# Side-chain edits in a nanobody against a bacterial peptidyl-prolyl cis-trans isomerase

Target, a bacterial peptidyl-prolyl cis-trans isomerase: MKIFKVLSILSIGLLAVSTQAKNVVLHTNYGEIKIALEQEKAPISSQNFLQYSESGFYNGTIFHRVIDGFMVQAGGFEVDMKQKKANAPIHNEANNGLKNLRGTVAMARTSDPHSATSQFFINTVDNDFLNFSAETARGWGYAVFGNVIEGMDVVDKISQVDTGRSGFHRDVPKQEIIIQSVTVE

Starting nanobody (binder), numbered sequentially rather than by an antibody scheme: QVQLVESGGGLVQAGGSLRLSCAASGRTGGILFMGWFRQAQGKEREFVATIAAFGFITYYTNSVKGRFTISRDDATNTVYLQMNSLKPEDTAIYYCAASKTTRRKLLRRVKSYVYWGQGTQVTVSS

Predicted complex (target, then binder):
């Protein structure tokens, strides 16, 4: 089924254009962040991110955890730290060879390696301690599924905002940083 | 500026347990790891354990694996070291330390930690 469909499409050459990696633009009150997805190396995480993006799930969510010199995290909370109900978790793709380098986008998760849902983070420095080392609870690391291709200056601006405690949450921006909408290109 | 305050040291018999606490205060933004080093009389300060600020990634020196557990309470900005099955060789001043590095290879090095507590004495009698 799959192989003969691909061969039929390839006869015209238009298939190569239709398989181009997708870009996702986060429209924030701090500016735009354009992310190129790694759909070949991280197909599960990329499709998961696309589904949340296209459904409007990220609209009105905030960057709720910001740690200067490390990363900025978003995609799970609305204003006032209301957590959104996410879909079922996905398998961890951190063994895909992609490294947690500055500008890369990775799935946030709990201590269970296979618990990522909607939350993601953008590395603001090289974070090699997050990289895959073994298929164990300690070694799985965090799955990179894209990288910022435009708006890294916006990410850096977000990383430098004042933060504080909000209830039991730490490192919460004192000024709300809102993903107003998300477009897929 | 960050201040680190240790507590929970003391005298204990071999085979016993102690729990050390390290409370962090001040401008703790940018701290990525908090951990424990120890220094026995006449010896160099050595790595014991460290935990990531977000609580899931831990590293231990080999001599304490299976006996010591590092943990973090985000609500109180406190790191704990539960020390079980203590041996006389565990006798030392235990220092809490905080690091801004994300480099795995550097997390065992004293020089990679920029904030330090004053230390708490742990004495394990035979």
């Amino acid at each position: 089924m799959k192989i003969f469909k691909v061969l039929s499409i390839l006869s015209i050459g238009l298939l190569a254009v239709s398989t181009q990696a997708k870009n996702v633009v986060l429209h924030t009150n701090y500016g735009e962040i354009k992310i190129a997805l790694e759909q070949e190396k991280a197909p599960i995480s990329s499709q998961n991110f696309l589904q949340y993006s296209e459904s409007g799930f990220y609209n009105g969510t905030i960057f709720h955890r910001v740690i200067d010199g490390f990363m900025v995290q978003a995609g799970g909370f609305e204003v006032d730290m209301k957590q959104k109900k996410a879909n079922a978790p996905i398998h961890n793709e951190a063994n895909n060879g992609l490294k947690n380098l500055r500008g890369t986008v990775a799935m946030a998760r709990t201590s269970d390696p296979h618990s990522a849902t909607s939350q993601f983070f953008i590395n603001t420095v090289d974070n090699d301690f997050l990289n895959f080392s073994a298929e164990t609870a300690r070694g799985w690391g965090y799955a990179v599924f894209g990288n910022v291709i435009e708006g890294m200056d916006v990410v850096d601006k977000i990383s430098q905002v004042d933060t504080g405690r909000s209830g039991f949450h730490r490192d919460v921006p004192k000024q709300e940083i809102i993903i107003q909408s998300v477009t897929v290109e | 500026q960050v201040q680190l305050v240790e507590s929970g040291g003391g005298l204990v018999q071999a085979g016993g347990s102690l729990r050390l606490s390290c409370a962090a205060s001040g401008r703790t933004g940018g701290i990525l790891f908090m951990g424990w080093f120890r220094q026995a009389q006449g010896k160099e300060r050595e790595f014991v354990a460290t935990i990531a600020a977000f609580g899931f990634i831990t590293y231990y020196t080999n001599s304490v694996k299976g006996r010591f557990t590092i943990s973090r309470d985000d609500a109180t900005n406190t790191v704990y070291l539960q020390m079980n099955s203590l041996k006389p060789e565990d006798t030392a001043i235990y220092y809490c330390a905080a690091s801004k590095t994300t480099r795995r290879k550097l997390l065992r090095r004293v020089k990679s930690y920029v904030y330090w507590g004053q230390g708490t004495q742990v004495t394990v009698s035979s």

All structures and effects on binding reported here are computed, not measured.

## Phe33Tyr and Arg104Ile

Binder residues Phe33 (CDR1) and Arg104 (CDR3) both touch target Phe129, and Arg104 also hydrogen-bonds to target Asp128 and Asn131. The predicted effect of the paired edits is strongly negative. The variant cannot be placed reliably, and neither edit can be singled out.

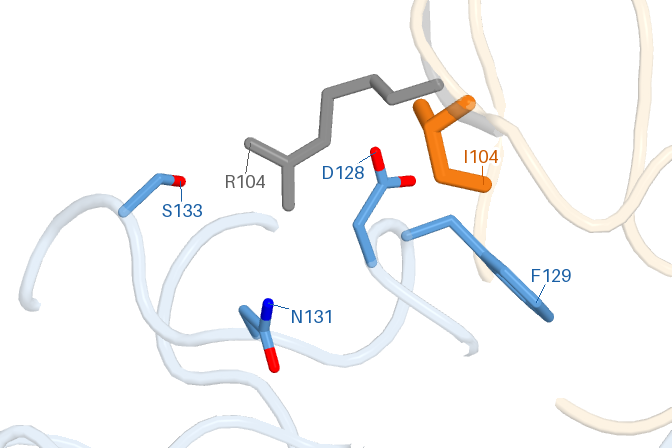
Arg104Ile overlaid on the earlier pose near target Asp128, Phe129 and Asn131, with the old side chain gray, the new one orange and target residues blue. In every panel, a dashed line is a polar contact in that particular model; some don't hold up in repeat predictions, and the text doesn't count them.

## Gly55Ala

Binder Gly55 (CDR2) has no steady target contact. Adding a methyl group has a positive predicted effect, and this variant becomes the parent sequence for further edits. Ala55 meets target Tyr142, probably filling a small gap. Nearby, binder Phe54 trades target Phe129 for Ile67, binder Ile57 reaches target Leu130, and binder Thr58 hydrogen-bonds to target Arg138. Target Arg170 loses both a repulsion with binder Arg72 and a salt bridge with binder Asp74.

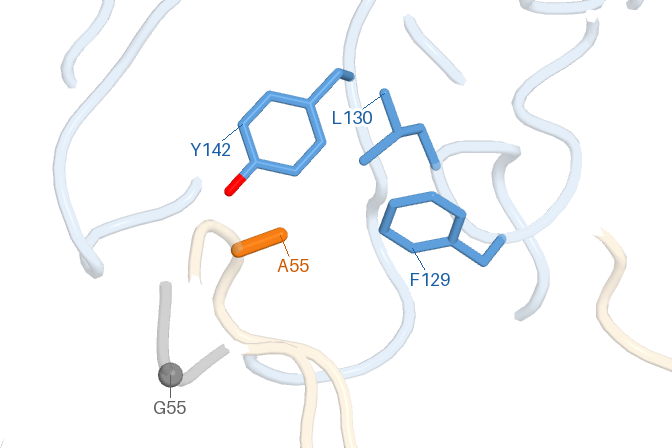
Gly55Ala near target Phe129, Leu130 and Tyr142, with the old binder overlaid on the new pose.

## Gly29Asp and Phe33Pro

In the binder's CDR1, Gly29 makes no lasting contact, while Phe33 rests against target Phe129. Together the edits have a large negative predicted effect. No dependable pose emerges; losing the aromatic ring or restricting the loop's backbone could be responsible.

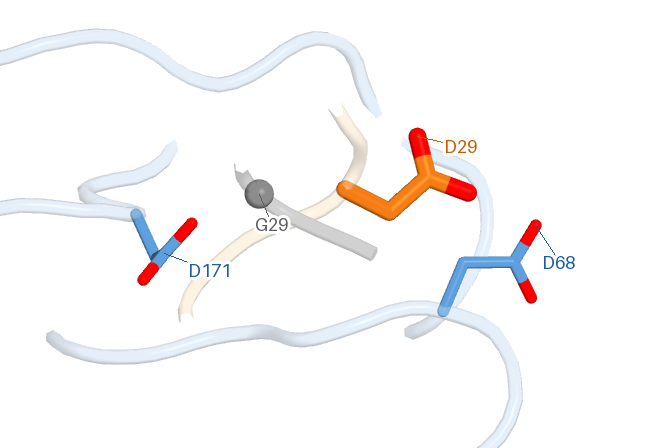
Gly29Asp overlaid on the earlier pose, with target Asp68 and Asp171.

## Phe56Leu

Binder Phe56 (CDR2) lies against target Thr110 and Ser111, and its backbone hydrogen-bonds to target Tyr142. With leucine, the predicted effect is strongly negative. The binding position becomes uncertain, suggesting that a smaller, branched side chain cannot replace the flat ring.

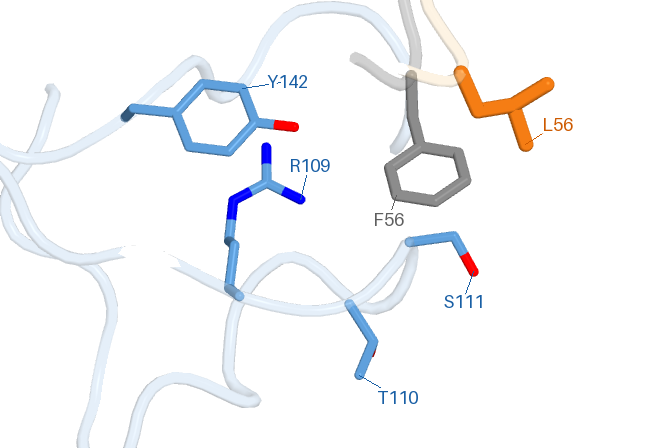
Phe56Leu beside target Thr110, Ser111 and Tyr142.

## Thr58Asp

Binder Thr58 (CDR2) hydrogen-bonds to target Arg138. The predicted effect of aspartate is positive, and the edit joins the parent sequence. Asp58 sits against Arg138 and forms a salt bridge, so charge pairing likely accounts for the gain.

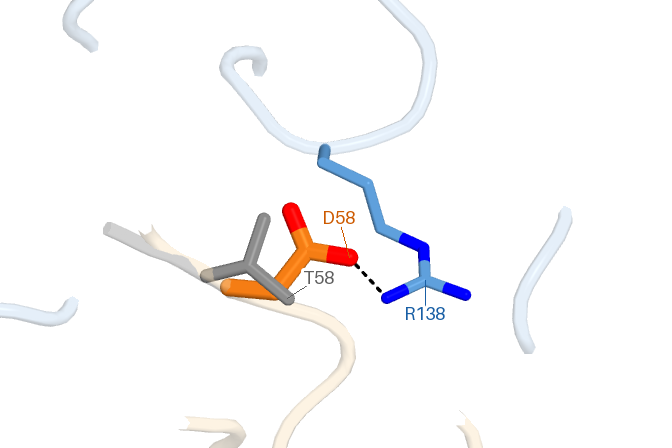
Thr58Asp beside target Arg138.

## Arg103Asn

Binder Arg103 (CDR3) forms a salt bridge with target Asp128. This trial gives a negative predicted effect. The shorter, neutral Asn103 only grazes Asp128, and a new salt bridge from binder Arg104 to that residue apparently fails to compensate.

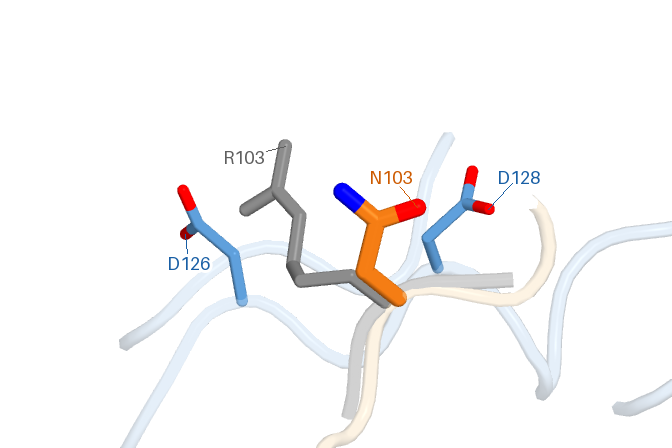
Arg103Asn near target Asp126 and Asp128.

## Ile57Tyr and Asp58Glu

In the binder's CDR2, Ile57 touches target Phe129, Leu130 and Tyr142, while Asp58 pairs with target Arg138. For the two edits combined, the predicted effect is negative. Glu58 preserves the salt bridge, but Tyr57 retains only Phe129. Poorer nonpolar fit is a plausible cause, although neither edit is tested alone. Added contacts from binder Tyr60 and Arg104 do not make up the difference.

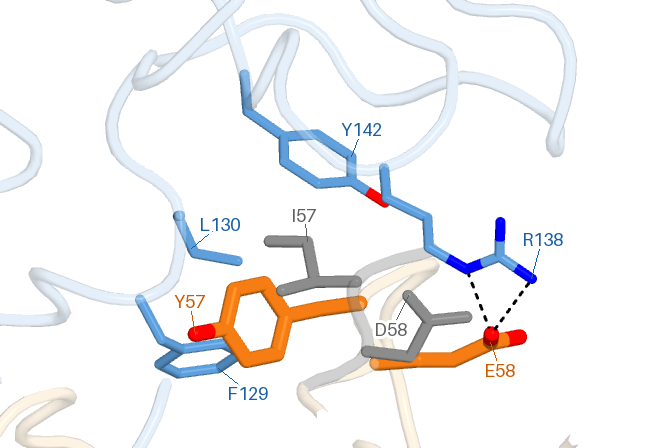
Ile57Tyr and Asp58Glu with target Phe129, Leu130, Arg138 and Tyr142.

## Phe54His and Ser112Gly

Binder Phe54 (CDR2) contacts target Arg65, Ile67 and Phe70, whereas binder Ser112 (CDR3) has no steady partner. The predicted effect is positive, and both edits enter the parent sequence.

His54 stays against Ile67 and Phe70 and hydrogen-bonds to Arg65 through both side chain and backbone. Gly112 still makes no stable contact. Binder Asp74 gains a backbone hydrogen bond to target Arg170, and binder Thr102 gains one to the backbone of target Phe129. A polar ring may suit this partly charged, partly nonpolar patch, but the trial does not separate the two edits.

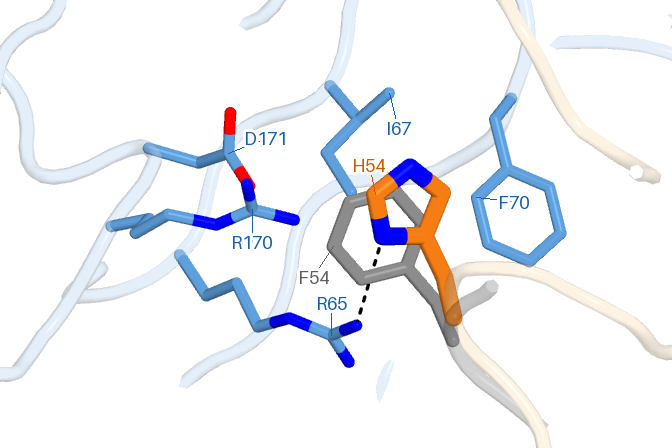
Phe54His beside target Arg65, Ile67 and Phe70.

## Arg104Lys

Binder Arg104 hydrogen-bonds to the backbones of target Asp128 and Asn131, and its own backbone also bonds to Asp128. Lysine has a neutral predicted effect and is not adopted. Lys104 touches Asp128 and keeps only the bond from its own backbone, while the backbone link between binder Thr102 and target Phe129 disappears. A long, positively charged side chain near Asp128 may be sufficient.

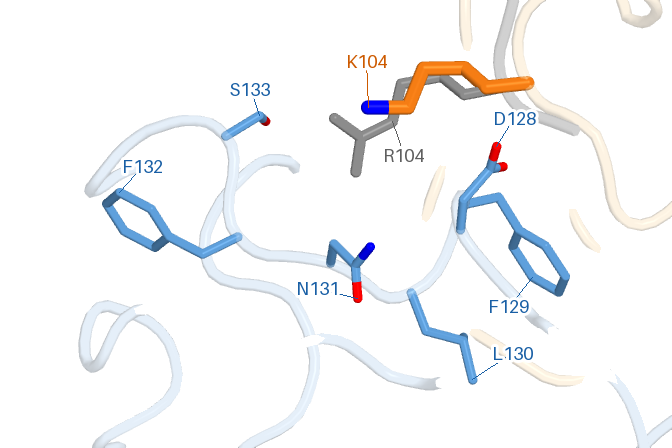
Arg104Lys near target Asp128, Phe129 and Asn131.

## Met34Ile

Binder Met34 (CDR1) makes no consistent contact with the target. The predicted effect is negligible, so the parent sequence keeps methionine. Ile34 likewise has no partner, which fits a position outside the interface.

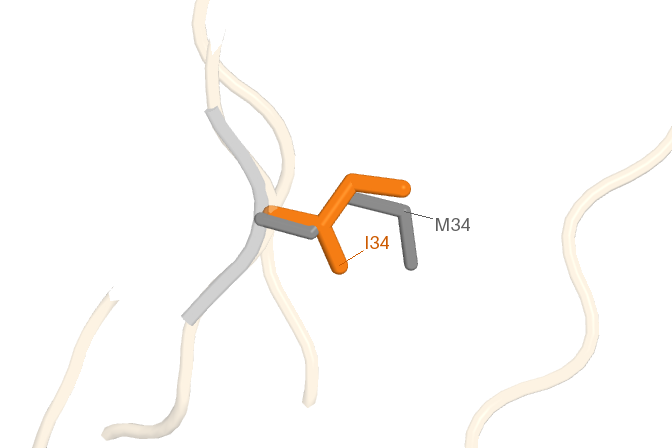
Met34Ile, with no target residue close enough to be drawn.

## Ile57Thr

Binder Ile57 bridges target Phe129, Leu130 and Tyr142. A strongly negative predicted effect follows the change to threonine. Thr57 touches Phe129 and hydrogen-bonds to its backbone but loses the other two residues. Binder Ala52 gains contact with Phe129, while binder Thr102 loses its backbone bond there. Reaching all three hydrophobic residues appears to matter more than an extra hydrogen bond.

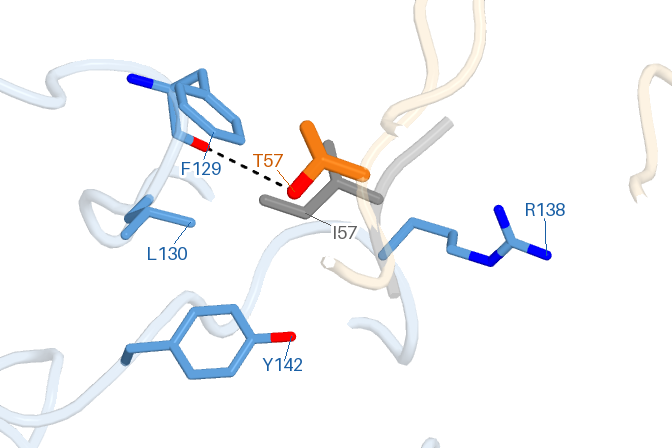
Ile57Thr among target Phe129, Leu130, Arg138 and Tyr142.

## Arg104Gly

This edit removes the binder side chain that hydrogen-bonds to the backbones of target Asp128 and Asn131. Its predicted effect is large and negative. Gly104 keeps only its backbone bond to Asp128, and the link from binder Thr102 to the target Phe129 backbone is lost. Lysine gives up the same bonds without penalty, so lost charge or reach is the likelier cause.

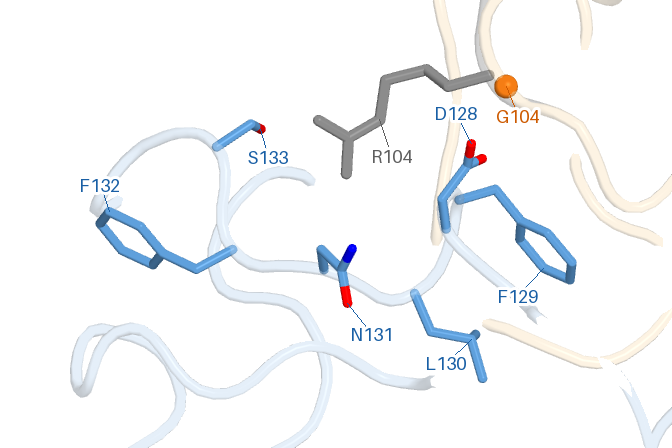
Arg104Gly near target Asp128, Phe129 and Asn131.

## Arg104Phe

An aromatic ring replaces binder Arg104, the partner of target Asp128 and Asn131. The predicted effect is strongly negative. Phe104 shows the same contacts and losses as glycine, suggesting that bulk cannot stand in for a flexible, charged side chain.

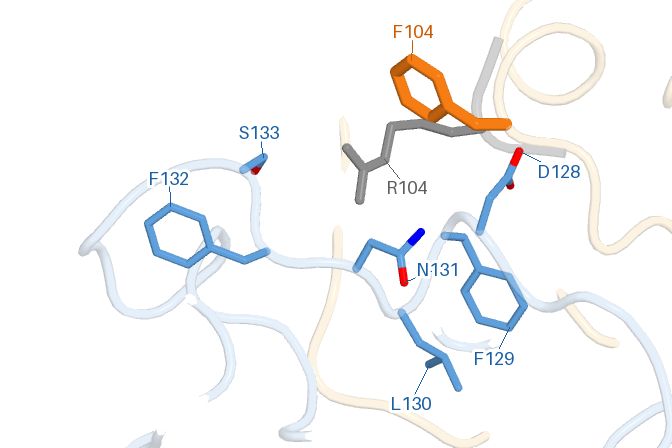
Arg104Phe near target Asp128, Phe129 and Asn131.

## Phe56Met

The ring of binder Phe56 covers target Thr110 and Ser111, with a backbone hydrogen bond to target Tyr142. Methionine produces a large negative predicted effect. Met56 retains Ser111 and the backbone bond but loses Thr110. Together with the leucine result, this implies that the site needs the ring's shape as well as hydrophobicity.

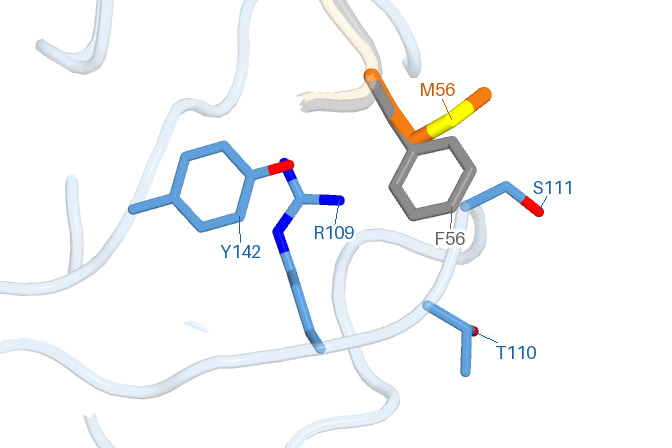
Phe56Met beside target Thr110, Ser111 and Tyr142.

## Thr102Ile

Binder Thr102 (CDR3) touches target Asn127 and Phe129, hydrogen-bonds to the backbone of target Asp126, and pairs backbone to backbone with target Asp128 and Phe129. Here the predicted effect is strongly negative. The complex has no reliable arrangement, perhaps because isoleucine removes the hydroxyl and adds bulk where the chains approach closely.

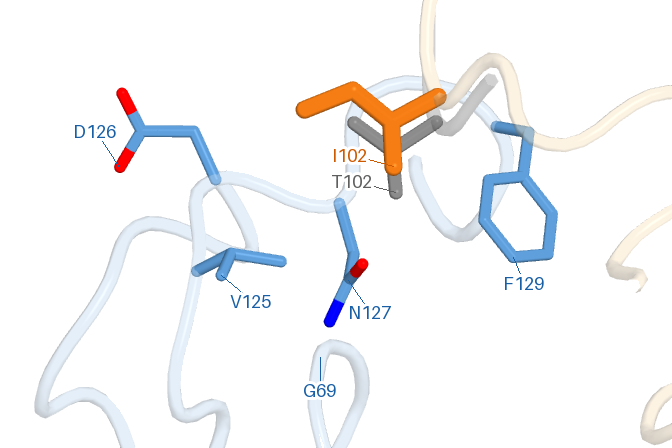
Thr102Ile near target Asp126, Asn127 and Phe129.

## Ala55Leu and Lys105Ala

Binder Ala55 rests against target Tyr142, while binder Lys105 (CDR3) has no persistent contact. The pair has a large negative predicted effect. No trustworthy pose is found. Leucine may overfill the space that suits alanine, but a contribution from Lys105Ala cannot be excluded.

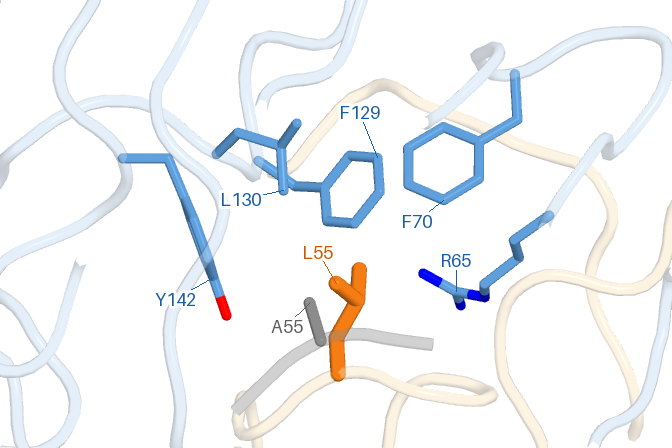
Ala55Leu near target Phe129, Leu130 and Tyr142.

## Arg104Val

A short, branched side chain replaces binder Arg104, which bonds to target Asp128 and Asn131. The predicted effect is strongly negative. Val104 keeps its backbone bond to Asp128 and touches both Asp128 and target Phe129, while binder Thr102 loses its backbone bond to Phe129. Nonpolar contact seems a poor substitute for positive charge here.

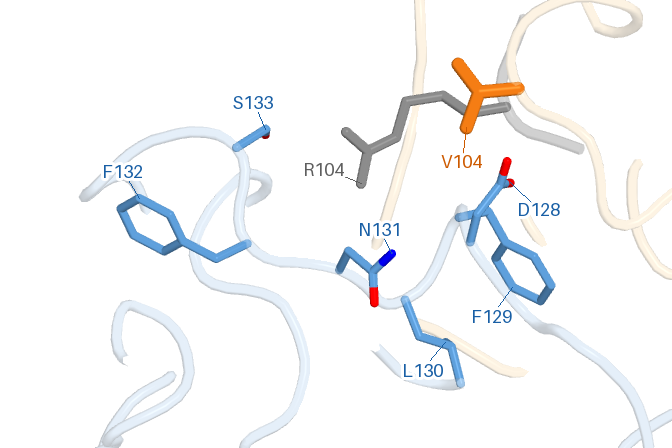
Arg104Val near target Asp128, Phe129 and Asn131.

## Final design and target preferences

The best design carries Phe54His, Gly55Ala, Thr58Asp and Ser112Gly. Its predicted binding is far better than that of the starting nanobody, and its interface is modelled with moderate confidence.

Final sequence: QVQLVESGGGLVQAGGSLRLSCAASGRTGGILFMGWFRQAQGKEREFVATIAAHAFIDYYTNSVKGRFTISRDDATNTVYLQMNSLKPEDTAIYYCAASKTTRRKLLRRVKGYVYWGQGTQVTVSS

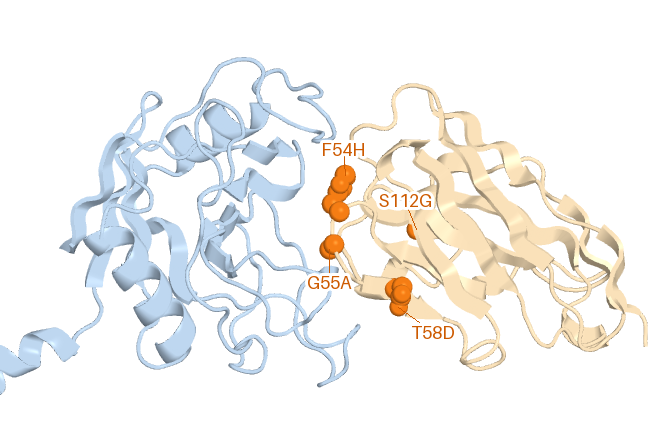
The final complex, with the target pale blue, the binder pale orange and side chains that differ from the start as orange spheres.

In the binder's CDR2, the predictions favor alanine at 55 against target Tyr142, phenylalanine at 56 over target Thr110 and Ser111, and isoleucine at 57 across target Phe129, Leu130 and Tyr142. They also favor aspartate at 58 opposite target Arg138. Histidine at 54 appears to suit target Arg65, Ile67 and Phe70, though it is tested only alongside Ser112Gly.

In CDR3, they favor threonine at 102 along the backbone of target Asp126 to Phe129, arginine at 103, and arginine or lysine at 104 near target Asp128. Binder Leu32 and Phe33 contact target Phe70 and Phe129 respectively, and framework Asp74 and Asn77 bond to target Arg170, but no trial isolates these positions.

The predictions argue against leucine or methionine at binder position 56, threonine at 57, isoleucine at 102, and loss of positive charge at 103 or 104. Larger residues at 55 or 57 and replacements of Phe33 are also suspect, on the weaker evidence of paired edits.